# Tuning a minibinder against a Thiofilum DUF1415 protein

The target is a DUF1415 domain-containing protein from Thiofilum. Its binding site spans helices, strands and loops, mixing hydrophobic side chains with many acidic ones.

Target sequence: MSEQENEHAAVLQATRCWVEQWVVKENLCPFAGKPVRENRVLYQVSHAQRPKQLLSDLTQALEHLAHTPVQELETTLLIHPNVLQDFGVYNAFLDQVDDLLLELDLEGEIQVASFHPHYQFADTDYDDVENFTNRSPYPMLHLIREASIEQAIDYHPNIDAIPIRNIEHVRNLGIEHMRTLLAQCKRD

Starting 64-residue minibinder: MRLNKKEFLEYLYSLYEKYYNLAESKKLKKRIYYQYMKEKLFAHTHGDFGRAIKRFLRFIKKNM

Backbone model:
């Protein structure tokens, strides 16, 4: 196998591991379990090395999601291991993502969530445990249908408690557990 | 502007309450409620608090 094919497969494997063993297993995202079980999550690797190339790949991924029935494709993870490795630069880039959604007339239809290996919420220390809810093995953009979010709001009577429960849960697991999980997902 | 979690929750709620009360129809009130809930949940679980505020304000500008 070529070097690029090996890297592509490793990125996909690490990301699937993280979604299944962290996000779904620890119930961090109430939207994730069923689409993962029903194989309606697209894991797509972008080989972009510059932000403009990533925006082009994102455009194609957004149009694909928008034109595919939810019964076939609920959500997309666009994984970009070769661009925006600095979290500050990644976070600033999200404004361009929002501009793209407006240009494509997808605001109100699709939101784009952020995951990054160095994710840091405002007014936290880097090692604060709550940052780990959003620390993925690679930088990525999570393309979410707004209708799926609305359905979750209607379906979960105590949805406001989820962020609080998530923080309490990750504190109980401990930071070393989360570091070990990420390292294990990236091995092999 | 980067908001912490407490600042975000307080500010988003204040915007929600203001525009919910200003809305003249039950349909618009319901849309504002859903937008508030979407941005609150999305930002807490998947995104940046500042982006959620910007999206909420754009929704308000477009619909009011």
């Amino acid at each position: 196998m070529s070097e690029q094919e090996n890297e592509h497969a490793a990125v996909l494997q690490a990301t699937r591991c993280w979604v299944e063993q962290w996000v779904v297993k620890e119930n961090l995202c109430p939207f994730a379990g069923k689409p993962v079980r029903e194989n309606r999550v697209l894991y797509q690797v972008s080989h972009a090395q510059r932000p403009k190339q990533l925006l082009s790949d994102l455009t194609q991924a957004l149009e694909h999601l928008a034109h595919t029935p939810v019964q076939e494709l609920e959500t997309t993870l666009l994984i970009h291991p070769n661009v925006l490795q600095d979290f500050g630069v990644y976070n600033a880039f999200l404004d361009q993502v929002d501009d793209l959604l407006l240009e494509l007339d997808l605001e109100g239809e699709i939101q784009v969530a952020s995951f990054h290996p160095h994710y840091q919420f405002a007014d936290t220390d880097y090692d604060d445990v709550e940052n780990f809810t959003n620390r993925s093995p690679y930088p990525m953009l999570h393309l979410i249908r707004e209708a799926s979010i609305e359905q979750a709001i209607d379906y979960h009577p105590n949805i406001d408690a989820i962020p609080i429960r998530n923080i309490e849960h990750v504190r109980n697991l401990g930071i070393e557990h989360m570091r070990t999980l990420l390292a294990q997902c990236k091995r092999d | 502007m980067r908001l912490n979690k407490k600042e975000f929750l307080e500010y988003l709620y204040s915007l929600y309450e203001k525009y919910y009360n200003l809305a003249e129809s039950k349909k618009l009130k319901k849309r504002i409620y859903y937008q508030y809930m979407k941005e609150k949940l999305f930002a807490h679980t998947h995104g940046d608090f500042g982006r959620a505020i910007k999206r909420f304000l754009r929704f308000i500008k477009k619909n009011m």

All structures and effects here come from comparing computed models, and none is measured. Each mutant is made from the best design so far, called the baseline, and judged against it.

## 1. F49→N

In this binder, F49→N leaves predicted binding about the same. Neither side chain makes a lasting target contact from this spot in helix 3, which may explain the tolerance. Small changes elsewhere, including a lost hydrogen bond from binder E39 to target Q111, have little net effect. The starting design remains the baseline.

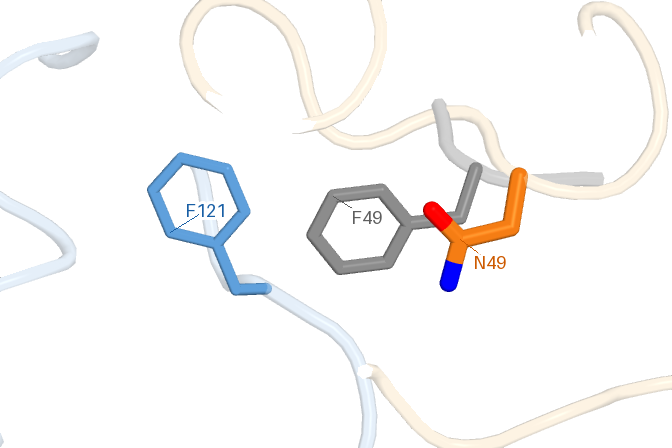
Binder F49→N and target F121, with the old side chain gray, the new one orange and the target's residues blue. Only one of the repeated predictions is pictured each time, with dashes for its possible hydrogen bonds; the text follows the consensus of the predictions, so the two can differ.

## 2. Y34→H and R51→K

This mutant's predicted grip on the target is tighter than before. In binder helix 2, H34 keeps the tyrosine's contact with target E150 and its hydrogen bond to D154, but gives up I153. In helix 3, K51 loses the arginine's contact with target L94 and forms salt bridges to both D95 and D98, where R51 reaches only D98.

The binder also shifts, bringing its K30, Y33 and H44 against target D154, I153 and F121, respectively. This comparison alone cannot assign the credit, and both substitutions enter the baseline.

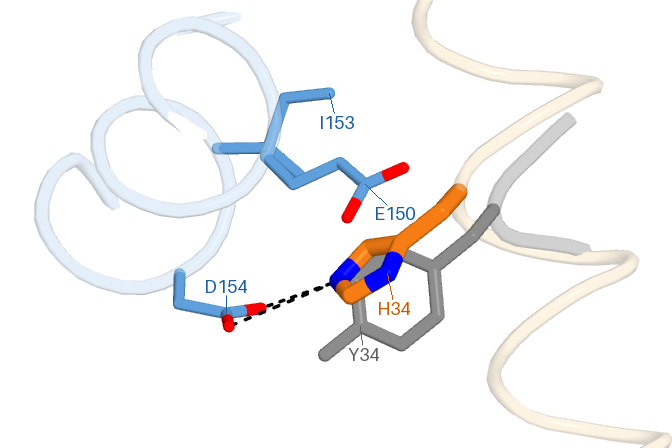
Binder Y34→H with target E150, I153 and D154.

## 3. R58→Y

Owing to R58→Y, the modelled complex weakens. The arginine, in binder helix 3, forms a salt bridge with target E107. Tyrosine rests against E107 and L102 but carries no charge, so the added packing apparently cannot replace the ion pair. The baseline keeps R58.

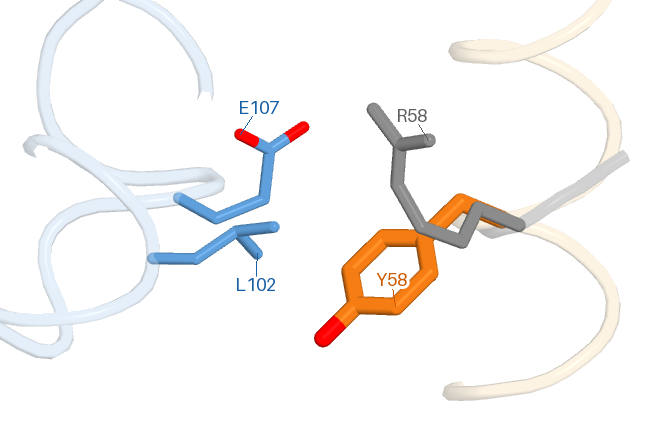
Binder R58→Y with target L102 and E107.

## 4. K30→Y and H34→R

Together, K30→Y and H34→R leave the binder's predicted hold far looser than the baseline's. Binder K30 forms a salt bridge with target D154, whereas Y30 finds no stable partner. R34 takes over that bridge, touches target I153 and hydrogen-bonds to the backbone of E150, while binder Y33 loses I153.

Keeping a positive charge on D154 therefore seems insufficient, though either substitution could be responsible. Neither is kept.

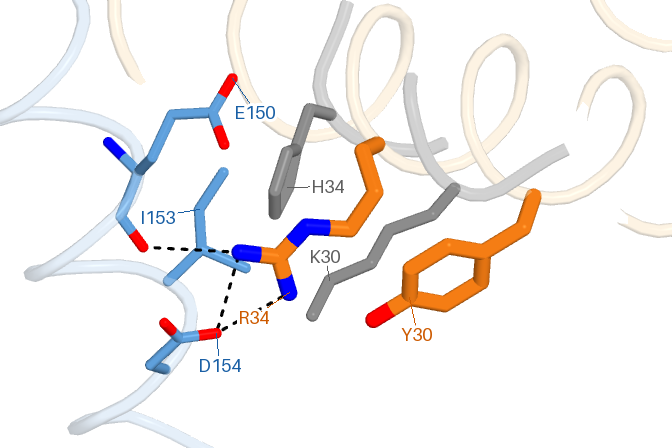
Binder H34→R and K30→Y with target E150, I153 and D154.

## 5. F42→V

In this binder, F42→V reduces predicted binding. The phenylalanine reaches from helix 2 to the target's hydrophobic F31 and I149, while valine meets only Q111. The shorter side chain probably leaves this patch underfilled. The bridge from binder K30 to target D154 also disappears, and the baseline keeps F42.

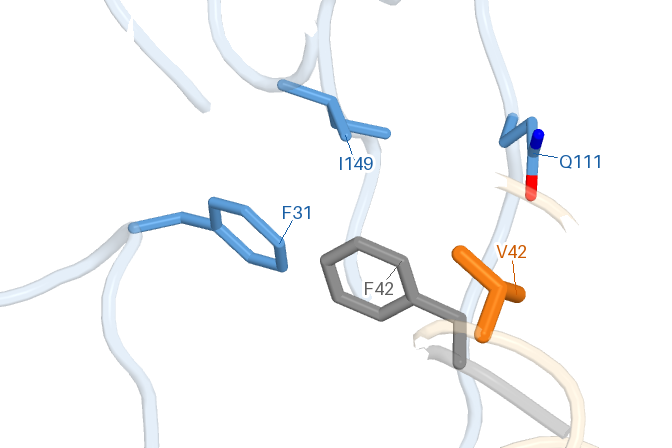
Binder F42→V with target F31, Q111 and I149.

## 6. Y33→Q

The Y33→Q mutant's computed grip is looser than before. The tyrosine in binder helix 2 lies against target I153, but glutamine makes no persistent contact. A broad ring plausibly covers isoleucine better than a flexible amide does. Binder F42 also loses target I149, and a new salt bridge from binder R55 to target E146 does not make up the difference. Y33 stays.

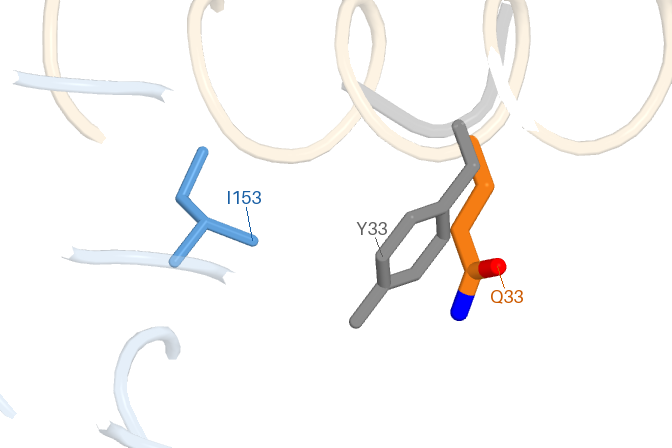
Binder Y33→Q with target I153.

## 7. K38→R and G47→L

With K38→R and G47→L, the complex is predicted to weaken sharply. Binder K38, in helix 2, bridges target E146 and E150 while lying against I149. Arginine retains only E146, despite having the same charge. In helix 3, G47 only grazes target A122, whereas leucine contacts F87, N91 and Y119.

The lysine's lost contacts are a plausible cost, but the added bulk at 47 could also matter. Both substitutions are dropped.

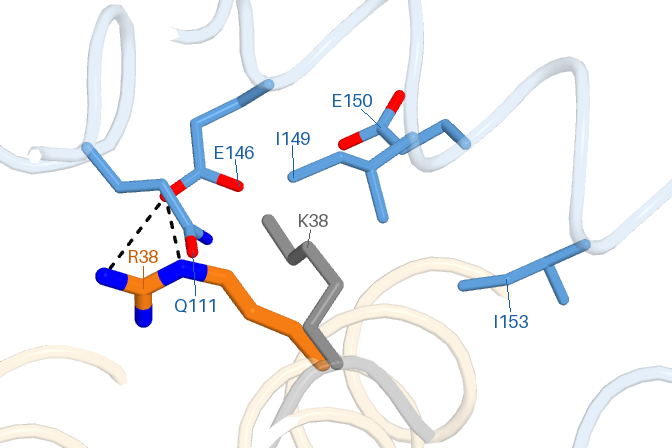
Binder K38→R with target Q111, E146, I149, E150 and I153.

## 8. K51→R

K51→R leaves the predicted hold tighter than the baseline's. Restoring arginine gives up the salt bridge to target D95, keeps D98 and regains L94, so its longer side chain may better suit this partly hydrophobic surface. Binder H46 also gains a hydrogen bond to the backbone of target S114.

This becomes the baseline. It differs from the start only by Y34→H, which points to the histidine as the useful half of mutant 2.

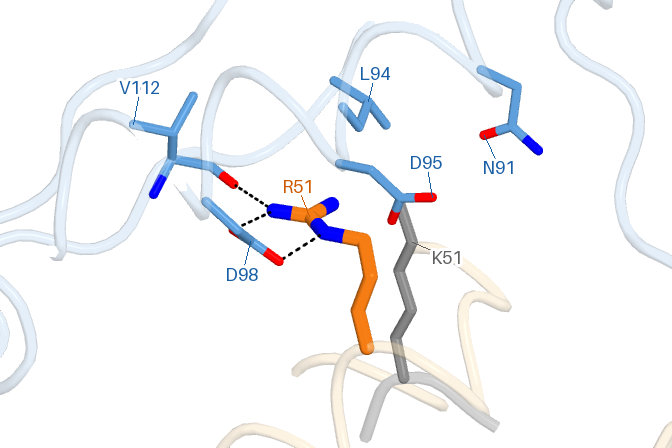
Binder K51→R with target N91, L94, D95, D98 and V112.

## 9. K30→E

In this binder, K30→E greatly reduces predicted binding. K30 only brushes target D154 in the current baseline, and glutamate has no lasting contact. Even so, the binder moves, and its H34 loses both target E150 and D154.

Repulsion from this acidic stretch is a reasonable inference, since charges act beyond direct contact. The baseline keeps K30.

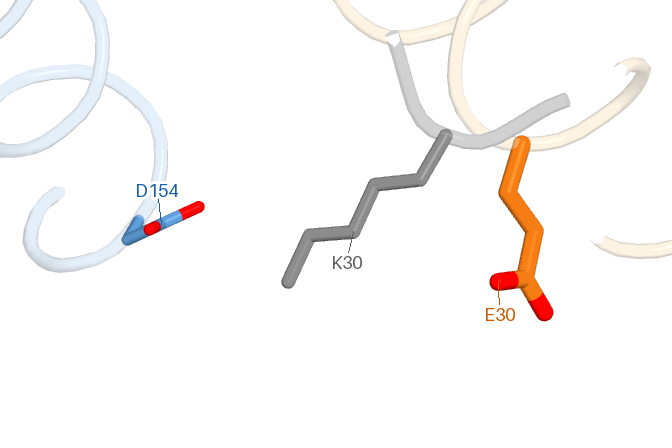
Binder K30→E with target D154.

## 10. H34→Y and H46→Y

This mutant's modelled grip is much looser than before. Y34 keeps target E150 and D154 and adds I153. At the start of binder helix 3, Y46 keeps target A113 and a backbone hydrogen bond to Y119, but loses the histidine's hydrogen bonds to N134 and the S114 backbone.

Those polar losses may contribute, although the earlier mutants already favor histidine at 34, despite its lighter packing. Both histidines stay.

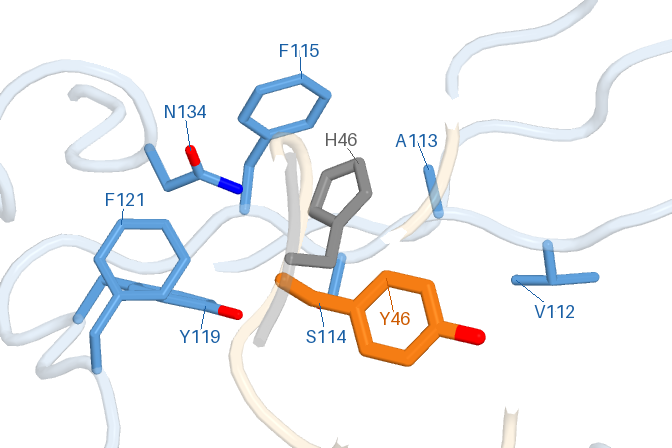
Binder H46→Y with target residues including A113, S114, Y119 and N134.

## 11. K40→A

Owing to K40→A, the computed complex weakens greatly. The lysine in binder helix 2 lies against target D160 and forms a salt bridge with it. Alanine does neither and merely skims P163. Other contacts rearrange too, but the missing ion pair is the simplest explanation. K40 is retained.

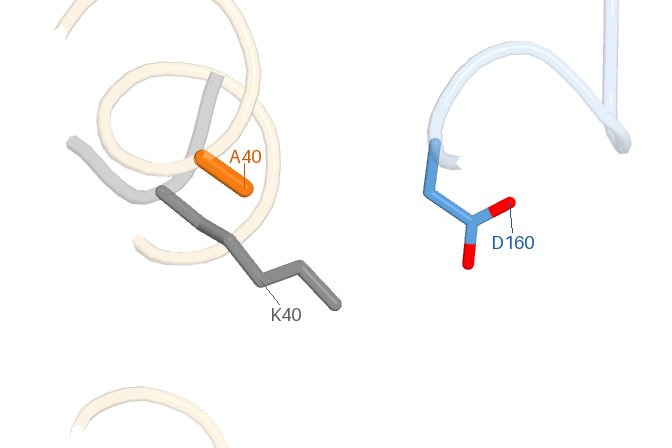
Binder K40→A with target D160.

## 12. M37→V and G47→I

M37→V with G47→I leaves the predicted hold far looser. At 37, in binder helix 2, both side chains touch target I153. Position 47 trades a marginal contact with target F121 for one with N91.

The binder shifts, losing hydrogen bonds from its T45 and H46 to target N134 and S114, respectively. Both new residues are β-branched, which helices tend to disfavor, but their own contacts do not explain the drop. The baseline is unchanged.

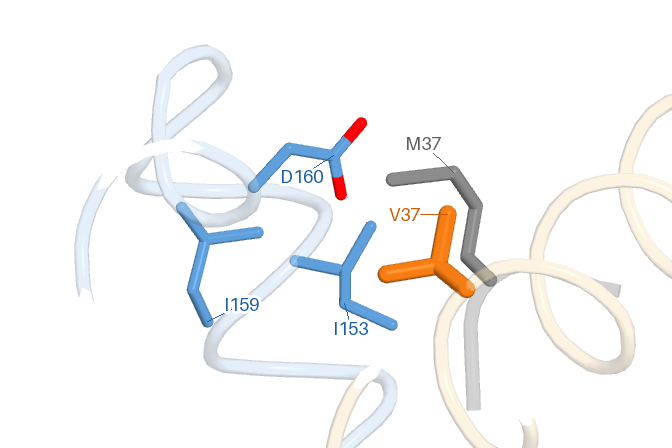
Binder M37→V with target I153, I159 and D160.

## 13. G47→W and R58→H

In this binder, G47→W plus R58→H sharply reduces expected binding. Tryptophan settles against target N91, while neighboring binder H46 loses target A113 and S114. H58 still touches target L102 but replaces the E107 salt bridge with a hydrogen bond. Crowding at 47 and lost charge at 58 could each contribute, and neither substitution is kept.

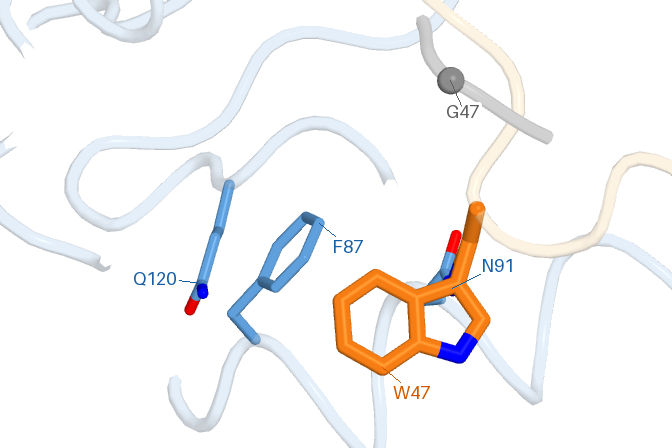
Binder G47→W with target F87, N91 and Q120, the old binder overlaid on the new pose.

## 14. K30→E and R58→A

This mutant's predicted grip is far looser than before. E30 again has no stable partner, and A58 loses target L102 and the bridge to E107. The binder repositions, breaking hydrogen bonds from its H46 to target S114 and N134. Since K30→E alone causes a large drop, the alanine's share is unknown. The baseline stands.

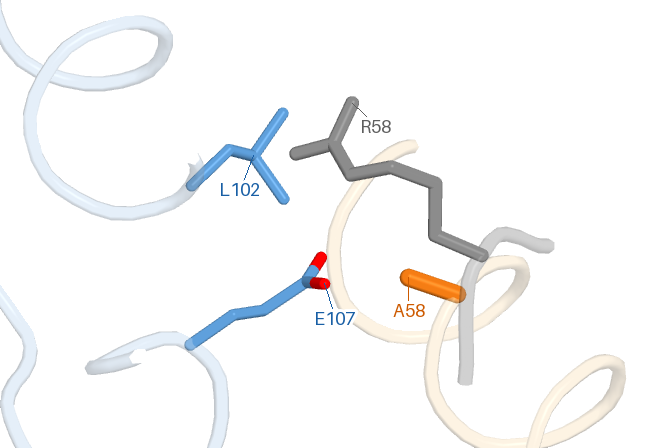
Binder R58→A with target L102 and E107.

## 15. G47→E

Owing to G47→E, the complex is predicted to strengthen greatly. Glycine scarcely reaches target F121, whereas glutamate hydrogen-bonds to N91. The binder settles into a new position, where its F42 gains target I144 and I149 and its K5 backbone bonds to target D123. Some contacts go, including that of binder H46 with target A113.

An acid helping against an acidic target is surprising, but its partner here is a neutral amide. The gain probably reflects both that bond and the new fit. This mutant becomes the baseline.

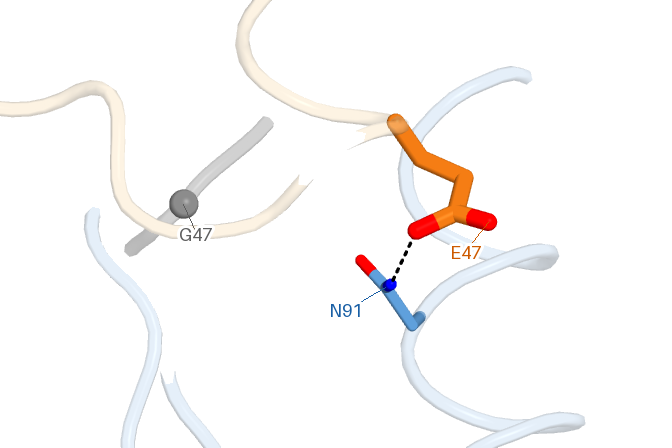
Binder G47→E with target N91, the old binder overlaid on the new pose.

## 16. H46→D

H46→D leaves the predicted hold about as it was. Binder H46 now touches target A122 and hydrogen-bonds to D123, while aspartate only grazes A122. The bond from binder K5 to target D123 also goes, suggesting that these loop contacts contribute little in this pose. The baseline keeps H46.

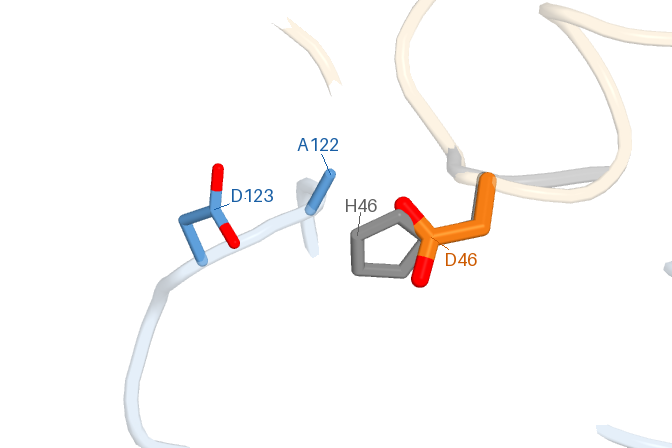
Binder H46→D with target A122 and D123.

## What this target wants

The best design is mutant 15, which carries Y34→H and G47→E and is predicted to bind far better than the start.

Final sequence: MRLNKKEFLEYLYSLYEKYYNLAESKKLKKRIYHQYMKEKLFAHTHEDFGRAIKRFLRFIKKNM

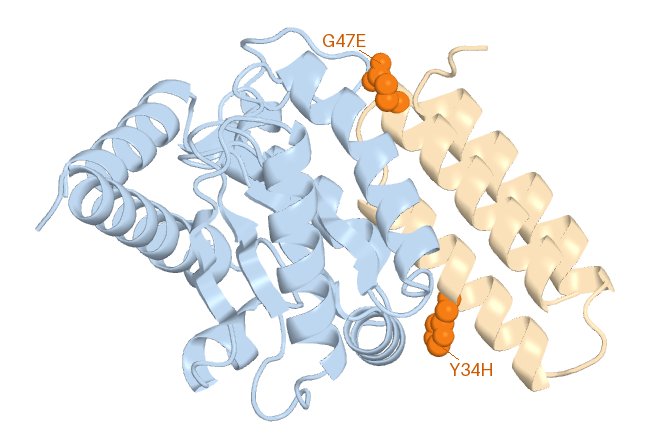
The final complex, with the target pale blue, the binder pale orange and side chains that differ from the start as orange spheres.

The predictions favor positive binder residues facing the target's acids, most clearly K40 at target D160 and R58 at E107. Binder K30 meets target D154, and binder K38 bridges target E146 and E150, though K38 is never changed alone. At binder position 51, arginine fares better than lysine.

They also favor aromatic cover for hydrophobic patches, with binder F42 against target F31, I144 and I149, and binder Y33 against target I153. The preferred polar residues are histidine at 34, bonding to target D154, and glutamate at 47, bonding to target N91. Binder positions 49 and 46 each tolerate one polar substitution in the pose tested.

The models argue against an acid at binder position 30, lost charge at 40 or 58, and replacing the rings at 33 or 42 with smaller side chains. Bulky hydrophobic residues at 47 also look unpromising, although each appears only alongside a second substitution.